# Fitting a minibinder to a bacterial host attachment protein

The starting design was a 74-residue minibinder that lay with one strand and one helix against a host attachment protein from Gammaproteobacteria. All structures and outcomes described here were computed, and none was tested by experiment.

Target sequence: MKLTWILVADSTRARIFTADTPSSPLEEIEDFSHTEGRLHDREITSGLPGKIKSAGAGGHTFEQPTDPKKHEADVFAHRLAQYLEDAHNAHRFGQLLIVAGPSFLGLLRNQLPEQIKKLVRFELDKDITLLSAADIRQHLPQYLPNL

Starting binder sequence: MINYSIEFEAEEDEDFIYAKYKVTFYDDDNPDFSEEITMRWRYDKDEVSFDDAKEIYFNQVRSLVKILIKERLQ

A model of the two together, with the target as the first chain:
Amino acid sequence: MKLTWILVADSTRARIFTADTPSSPLEEIEDFSHTEGRLHDREITSGLPGKIKSAGAGGHTFEQPTDPKKHEADVFAHRLAQYLEDAHNAHRFGQLLIVAGPSFLGLLRNQLPEQIKKLVRFELDKDITLLSAADIRQHLPQYLPNL
Amino acid sequence: MINYSIEFEAEEDEDFIYAKYKVTFYDDDNPDFSEEITMRWRYDKDEVSFDDAKEIYFNQVRSLVKILIKERLQ
């Protein structure tokens, strides 16, 4: 019988759940935080007034490579995709449900290998990472997919 | 008052049917509000008949819509 994982994520946090039976309550098994996104914003603003312009961006129109928050979201999506691939190779799950807001869901799908995308049985494009496990369960199919 | 509509699309390959349910929400009291949620399912052609799966999943979509409306009112 294939183990089902439920990934609930946004650009800064990912939670992974399982259930013992198709109708049972969710059990949270992972809670990932991408604190770099929050700390990165803090580091950008830290230091002496005006110092942020001294490293190649001072005094001229130098385009930053990307929005720092979007870059960190891409980094986080890549980390999650790698984690899911590694976990699948270790036989930790055989089916996947994904719930994430439309923007992050798109980033994640771009990072996922095709063999992982084939395991996805359900997607919902809503950010519910802050909800309790019980409330998250309400957003999922009444009976979780078997096999 | 929150209203909604459900749009259903399906695609298939040799082994699977891919169902897409797009739910659009409207607020009678706020005409500028429109929110869209997309749900996707993958049916295995060998595991379930299309009619049985369709009935089960439409019931699940309706139940989820009730939850989403409740959350919008909070």
């Amino acid at each position: 019988m294939k183990l089902t994982w439920i990934l609930v994520a946004d650009s800064t946090r990912a939670r992974i759940f399982t259930a013992d039976t198709p109708s049972s309550p969710l059990e949270e098994i992972e809670d990932f935080s991408h604190t770099e996104g929050r700390l990165h914003d803090r580091e950008i603003t830290s230091g002496l007034p005006g110092k942020i312009k001294s490293a190649g961006a001072g005094g001229h129109t130098f385009e930053q490579p990307t929005d720092p928050k979007k870059h960190e979201a891409d980094v986080f999506a890549h980390r999650l995709a790698q984690y899911l691939e590694d976990a699948h190779n270790a036989h930790r799950f055989g089916q996947l449900l994904i719930v994430a807001g439309p923007s992050f869901l798109g980033l994640l799908r771009n990072q996922l290998p095709e063999q992982i995308k084939k395991l996805v049985r359900f997607e919902l494009d809503k950010d519910i990472t802050l909800l309790s496990a019980a409330d998250i369960r309400q957003h999922l199919p009444q009976y979780l997919p078997n096999l | 008052m929150i209203n909604y509509s459900i749009e259903f699309e399906a695609e298939e390959d040799e082994d699977f049917i891919y169902a897409k349910y797009k739910v659009t929400f409207y607020d009678d009291d706020n005409p500028d509000f429109s929110e869209e949620i997309t749900m996707r399912w993958r049916y295995d052609k060998d595991e379930v008949s299309f009619d049985d799966a369709k009935e089960i999943y439409f019931n699940q979509v309706r139940s989820l819509v009730k939850i989403l409306i409740k959350e919008r009112l909070q």

The binder's third strand paired with the target's backbone through Thr38, Arg40 and Arg42, which hydrogen-bonded to target Asp125, Glu123 and Arg121, respectively. Between them, Met39 rested on target Leu124, and Trp41 on Phe122 and Pro141. The binder's helix, from Gln60 to Glu71, lay against target Pro141, His139, Gln138 and Lys126.

Each variant was made from the best design so far, called the incumbent. Throughout, residues numbered above 100 belong to the target and the rest to the binder.

## Ser63Arg

With arginine in place of Ser63, the predicted hold on the target was neither firmer nor looser. The helix serine had made no steady contact, whereas arginine reached the backbone of Gln138 and Leu140 and lay against Gln142. The cost of immobilizing and desolvating a long, charged side chain may have offset its new hydrogen bonds. The starting design remained the incumbent.

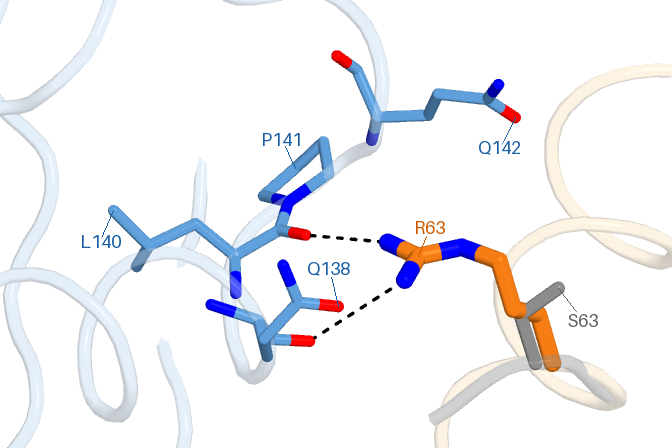
Ser63Arg beside target Gln138, Leu140 and Gln142, with the old side chain gray, the new one orange and target residues blue. Dashes in these pictures mark polar contacts in a single prediction; the discussion ignores those that don't recur across predictions.

## Arg40His, Trp41Thr and Leu64Arg

Given histidine in place of Arg40, threonine in place of Trp41 and arginine in place of Leu64, the binder was predicted to bind far worse. It could no longer be placed reliably on the target. The changes removed the arginine that paired with Glu123, stripped away an aromatic ring and put charge where leucine had met His139. Any could have contributed.

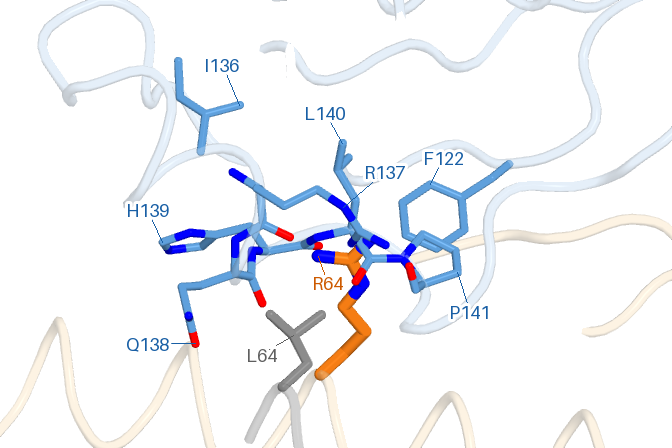
Leu64Arg, overlaid on the earlier design's pose, near target Phe122, His139 and Pro141.

## Ile17Ala, Arg42Ser and Ser63Arg

Alanine in place of Ile17, serine in place of Arg42 and arginine in place of Ser63 put the variant above the incumbent in predicted binding. Arg42 had crowded the like-charged Arg121. Serine kept the strand pairing without that repulsion and hydrogen-bonded to the backbone of Val120. Arg63 made the same contacts as before, Gln60 gained a bond to the Gln142 backbone, and position 17 stayed off the interface.

Since Arg63 alone had been neutral, relief of repulsion was a plausible but unisolated cause. All three changes were carried forward.

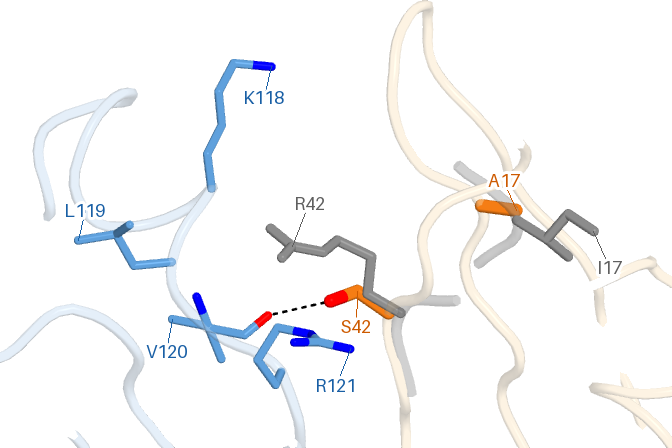
Arg42Ser and Ile17Ala, with target Lys118, Val120 and Arg121.

## Asp46Glu

Glutamate in place of Asp46 left the modelled grip about the same. Neither acid made steady contact from this loop, and the charge was unchanged. The incumbent stayed.

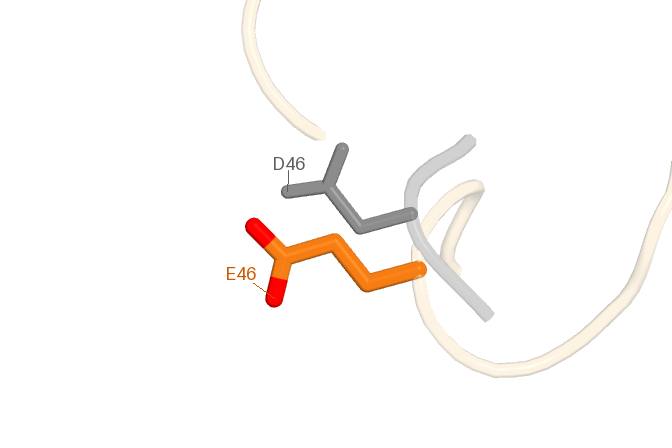
Asp46Glu, with no target residue near enough to be drawn.

## Arg40Ile, Gln60Leu and Leu68Met

With isoleucine in place of Arg40, leucine in place of Gln60 and methionine in place of Leu68, the binder was expected to bind worse. Ile40 preserved the backbone pairing but lost the salt bridge to Glu123. Leu60 touched Phe122, Leu140 and Pro141 at the expense of the bond to Gln142, while Met68 still met Lys126. The added nonpolar contact apparently did not repay the polar losses.

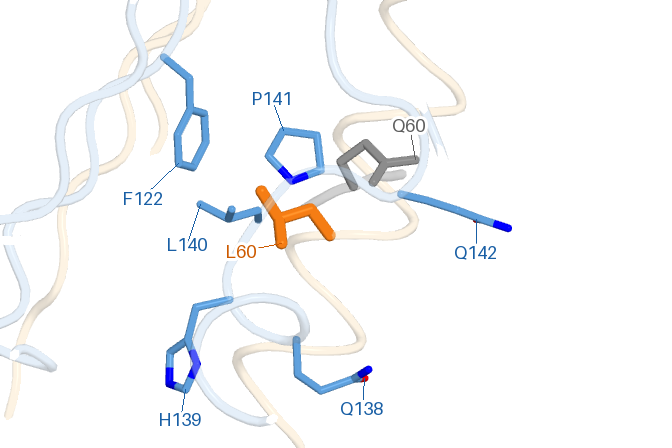
Gln60Leu among target Phe122, Leu140, Pro141 and Gln142.

## Ile37Leu, Trp41Asp and Gln60Thr

Leucine in place of Ile37, aspartate in place of Trp41 and threonine in place of Gln60 sent predicted binding far below the incumbent's. Leu37 added contact with Leu124, but Thr60 gave up Gln142 and Asp41 lost Pro141. Aspartate also set a charge against the nonpolar ring of Phe122, probably a costly substitute for an aromatic partner.

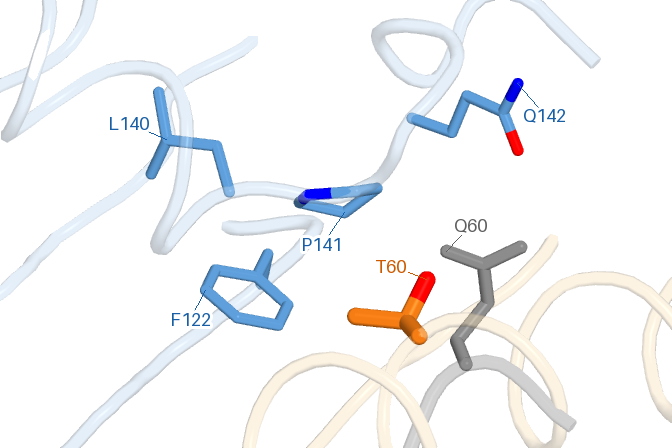
Gln60Thr near target Phe122, Pro141 and Gln142.

## Thr38Asn, Trp41Ile and Gln60Leu

The variant with asparagine in place of Thr38, isoleucine in place of Trp41 and leucine in place of Gln60 had a looser computed hold. Asn38 reproduced threonine's hydrogen bonds to Asp125, so suspicion fell on the other changes. Ile41 reached Phe122 but not Pro141, and Leu60 again traded the Gln142 bond for nonpolar contact.

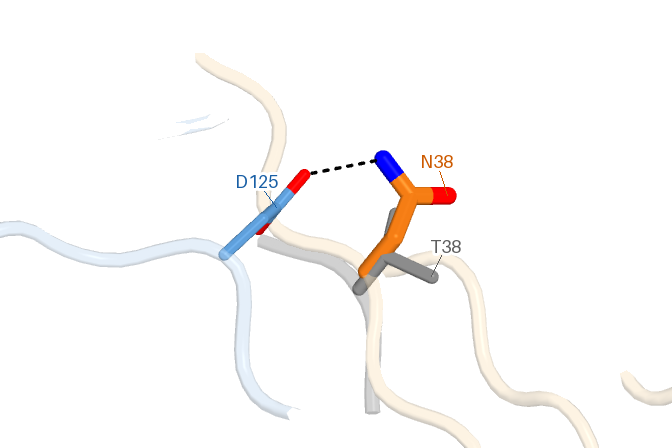
Thr38Asn beside target Asp125.

## Trp41Phe

With phenylalanine in place of Trp41, the binder was predicted to bind about as well as before. The smaller ring still covered Phe122 and Pro141, suggesting that tryptophan's full bulk was dispensable, although Met39 and Leu64 lost some contact nearby. The incumbent kept its tryptophan.

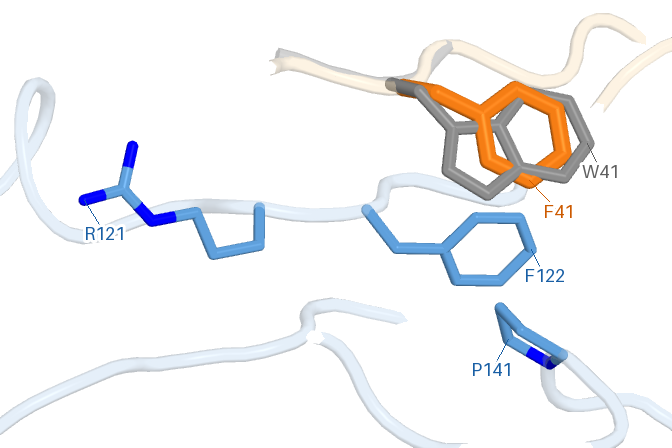
Trp41Phe with target Arg121, Phe122 and Pro141.

## Met39Leu

Leucine in place of Met39 lifted predicted binding above the incumbent's. In the incumbent, methionine had touched only Phe122. Leucine spanned Phe122 and Leu124, and the neighboring Ile37 moved from Lys126 onto Leu124. A branched, less flexible side chain seemed to fit this nonpolar patch more snugly, and the change was carried forward.

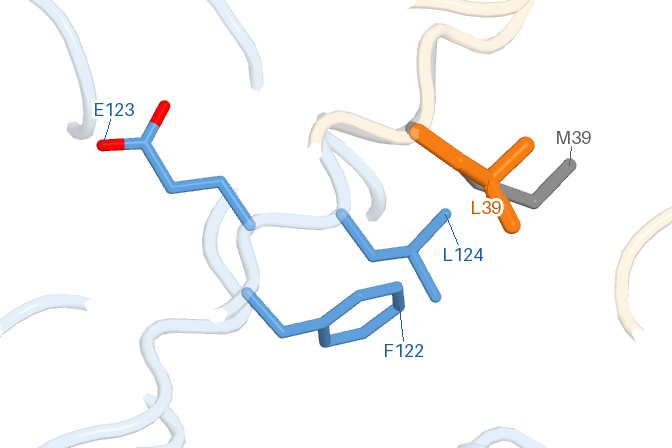
Met39Leu against target Phe122, Glu123 and Leu124.

## Tyr18Glu, Ile37Val and Ile67Val

Glutamate in place of Tyr18, together with valine in place of both Ile37 and Ile67, loosened the modelled hold. Position 18 remained off the interface, Val37 still met Leu124, and Val67 touched His139 as well as Gln138. Leu64 lost contact with Leu124, but otherwise the contacts offered little explanation.

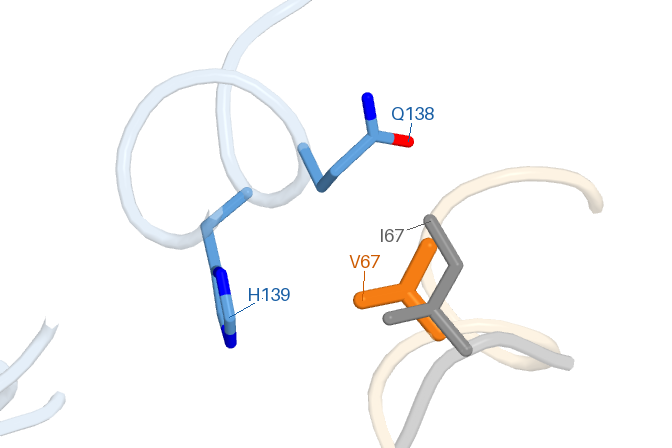
Ile67Val beside target Gln138 and His139.

## Trp41Phe, Tyr43Phe and Lys66Glu

With phenylalanine in place of both Trp41 and Tyr43, and glutamate in place of Lys66, the binder was expected to bind worse. Phe41 kept Phe122 but lost Pro141, and Phe43 lost tyrosine's glancing contact with Arg121. The charge reversal at position 66 involved no steady target contact. These small differences did not identify a cause.

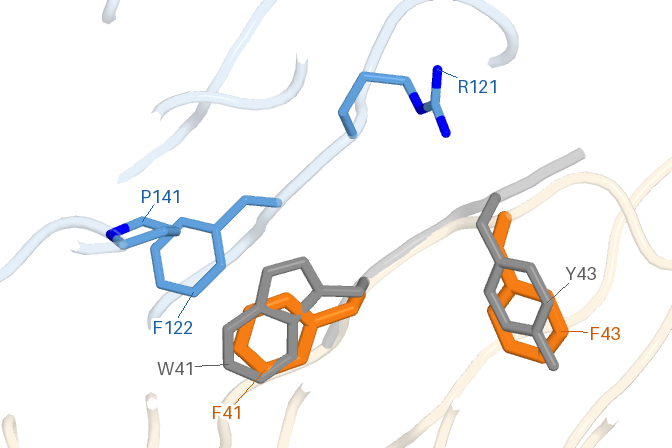
Trp41Phe and Tyr43Phe near target Arg121, Phe122 and Pro141.

## Arg40Gln and Glu47Met

Glutamine in place of Arg40 and methionine in place of Glu47 placed the variant below the incumbent in predicted binding. Gln40 kept the strand pairing and ended the like-charge encounter with Arg109, but offered no positive charge to Glu123. Met47 lost a faint contact with Leu147, and Arg63 lost its bond to Gln138. Removing a repulsion was evidently not enough here.

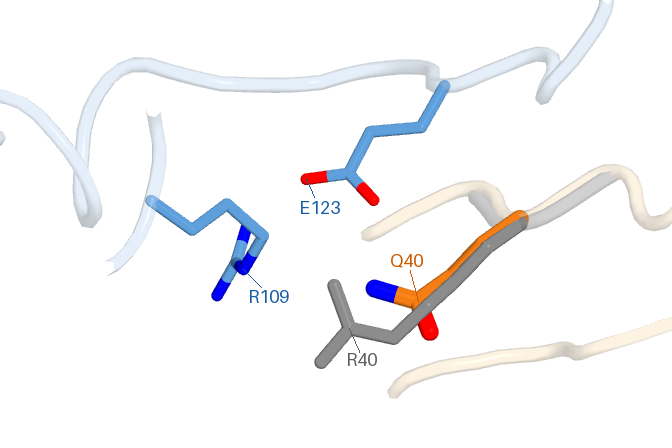
Arg40Gln with target Arg109 and Glu123.

## Leu39Lys

Lysine in place of Leu39 made the predicted hold far looser, and the binder found no dependable position. Leucine had sat on Phe122 and Leu124, where a charged amine would presumably shed its water with little compensation. This single change marked position 39 as central to the interface.

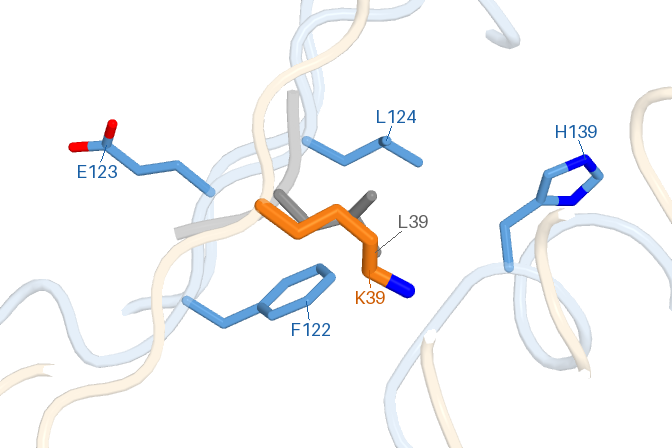
Leu39Lys with target Phe122, Leu124 and His139.

## Trp41Phe, Gln60Ala and Ile67Val

With phenylalanine in place of Trp41, alanine in place of Gln60 and valine in place of Ile67, modelled binding was worse. Phe41 touched only Phe122 and Val67 retained Gln138, but Ala60 made no steady contact at all. Arg63 also lost its bond to Gln138, so weaker anchoring of the helix was a reasonable explanation.

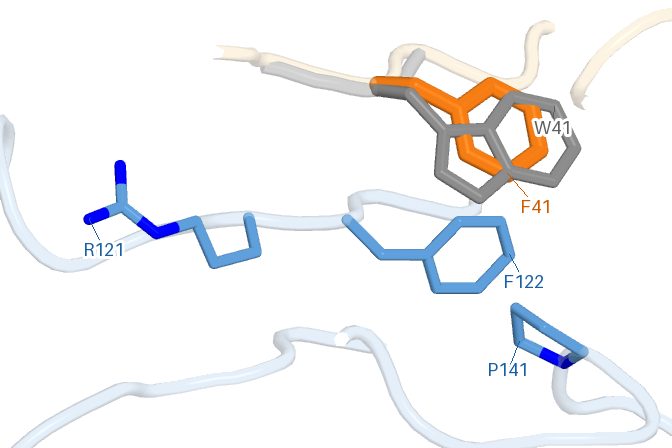
Trp41Phe beside target Arg121, Phe122 and Pro141.

## Thr38Ser, Ser42Leu and Ile67Pro

Serine in place of Thr38, leucine in place of Ser42 and proline in place of Ile67 left predicted binding far below the incumbent's. Both strand positions kept their backbone pairing, with Leu42 lying against Arg121. Pro67 only grazed Gln138, however, and Gln60 let go of Gln142. Proline lacks the amide hydrogen that a helix uses for bonding, so distortion of the helix was a likely contributor.

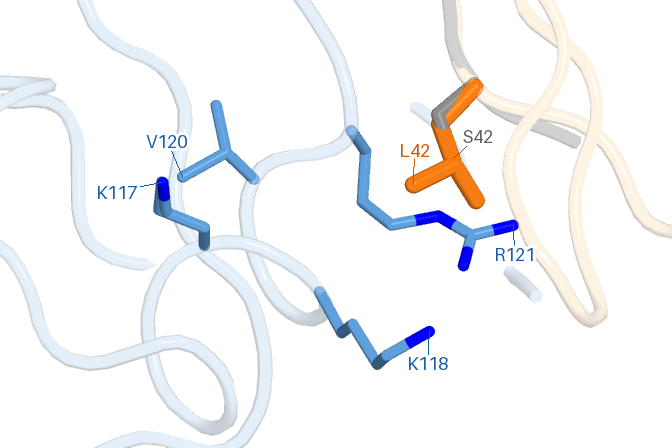
Ser42Leu near target Lys118, Val120 and Arg121.

## Asp15Tyr, Phe16Ala and Arg63Gln

The variant with tyrosine in place of Asp15, alanine in place of Phe16 and glutamine in place of Arg63 had a looser computed grip. Tyr15 gained contact with Glu114 and Lys118, while Ala16 lost a slight touch on Lys118. Gln63 lacked arginine's bonds to the Gln138 and Leu140 backbone, and Gln60 lost Gln142. Although neutral when introduced alone, Arg63 may have been supporting this polar network.

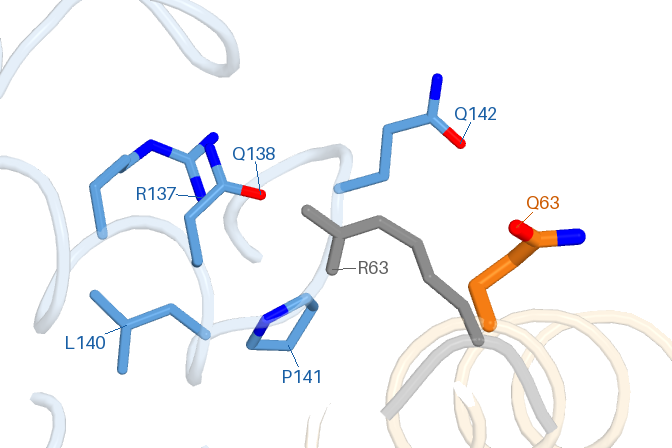
Arg63Gln near target Gln138, Leu140 and Gln142.

## Leu39His, Arg40Asn and Leu64Val

With histidine in place of Leu39, asparagine in place of Arg40 and valine in place of Leu64, the binder was predicted to bind far worse. No credible arrangement of the complex emerged. Both leucines had contacted Leu124, so making one polar and shortening the other probably undermined a shared nonpolar core, while the positive charge near Glu123 also disappeared.

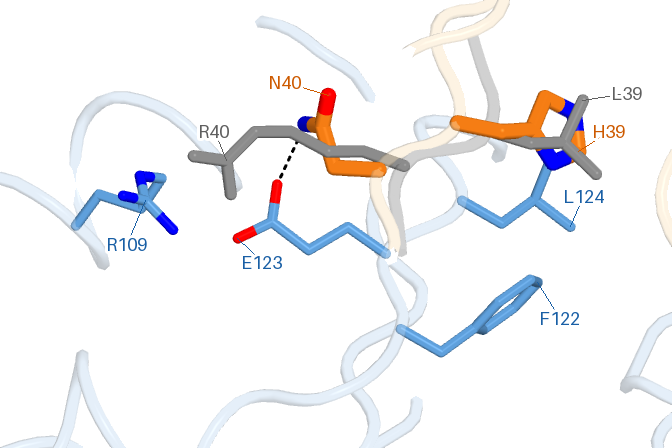
Arg40Asn and Leu39His with target Arg109, Phe122, Glu123 and Leu124.

## Ala19Gln and Trp41Phe

Glutamine in place of Ala19 and phenylalanine in place of Trp41 put the variant above the incumbent in predicted binding. Position 19, on the second strand, made no steady target contact before or after. Phe41 kept Phe122 but lost Pro141, and Arg40 came to lie against Glu123. Those contacts did not explain the gain. Phe41 alone had been neutral before Leu39 was introduced, so Gln19 or the combination may have acted indirectly. Both changes were carried forward.

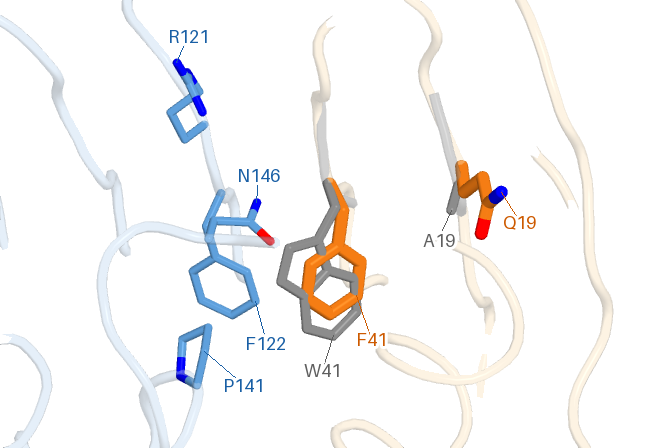
Trp41Phe and Ala19Gln, with target Phe122, Pro141 and Asn146.

## Arg40Asp

Aspartate in place of Arg40 made the predicted hold far looser. The backbone bond to Glu123 survived, but the salt bridge became an encounter between two acids. The binder shifted, and Ser42 lost its side-on contact with Arg121. Glu123 thus appeared to dictate the preferred charge here, despite the nearby Arg109.

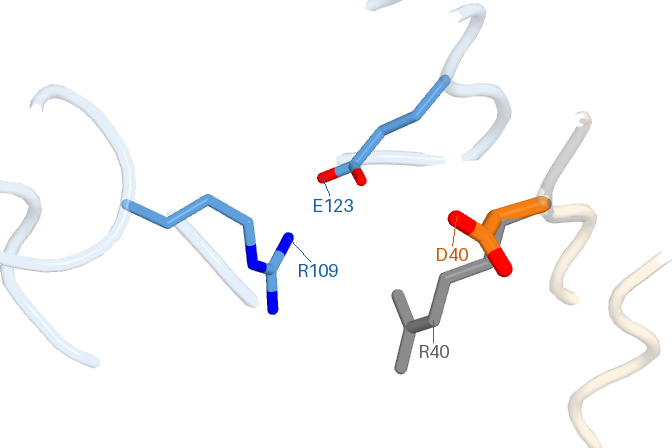
Arg40Asp with target Arg109 and Glu123.

## What the target wants from a binder

The best design carried Ala17, Gln19, Leu39, Phe41, Ser42 and Arg63. It was predicted to bind far better than the starting design, with a confidently modelled interface.

Final binder sequence: MINYSIEFEAEEDEDFAYQKYKVTFYDDDNPDFSEEITLRFSYDKDEVSFDDAKEIYFNQVRRLVKILIKERLQ

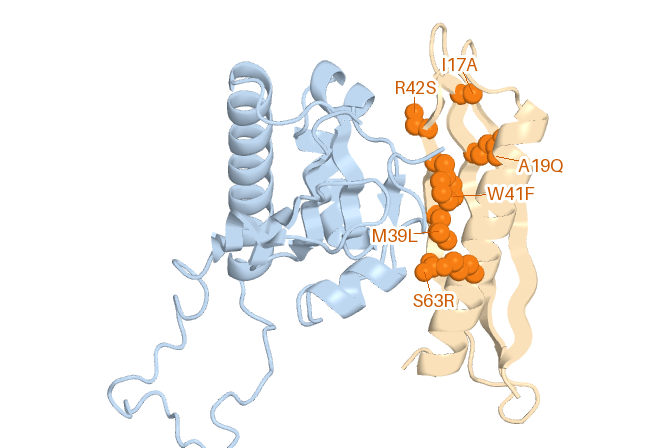
The final complex, with the target pale blue, the binder pale orange and side chains that differ from the start as orange spheres.

The predictions favored a binder strand paired with the target from Arg121 to Asp125 through positions 38, 40 and 42. Toward Phe122 and Leu124, they favored leucine at 39 and an aromatic ring at 41, flanked by Ile37 and Leu64. They also favored arginine at 40, opposite Glu123, and a small, uncharged serine at 42, beside Arg121.

On the helix, the preferred design used Gln60 to bond to the Gln142 backbone, with Arg63 alongside. Ile67 met Gln138, Leu68 met Lys126, and Glu71 bonded to His139. Evidence for the helix preferences came mostly from combined changes and was less certain.

The clearest things to avoid, according to the predictions, were lysine at 39 and aspartate at 40. Combined changes also argued against small polar residues at 41, charge or lost bulk at 64, replacement of Gln60, and proline within the helix.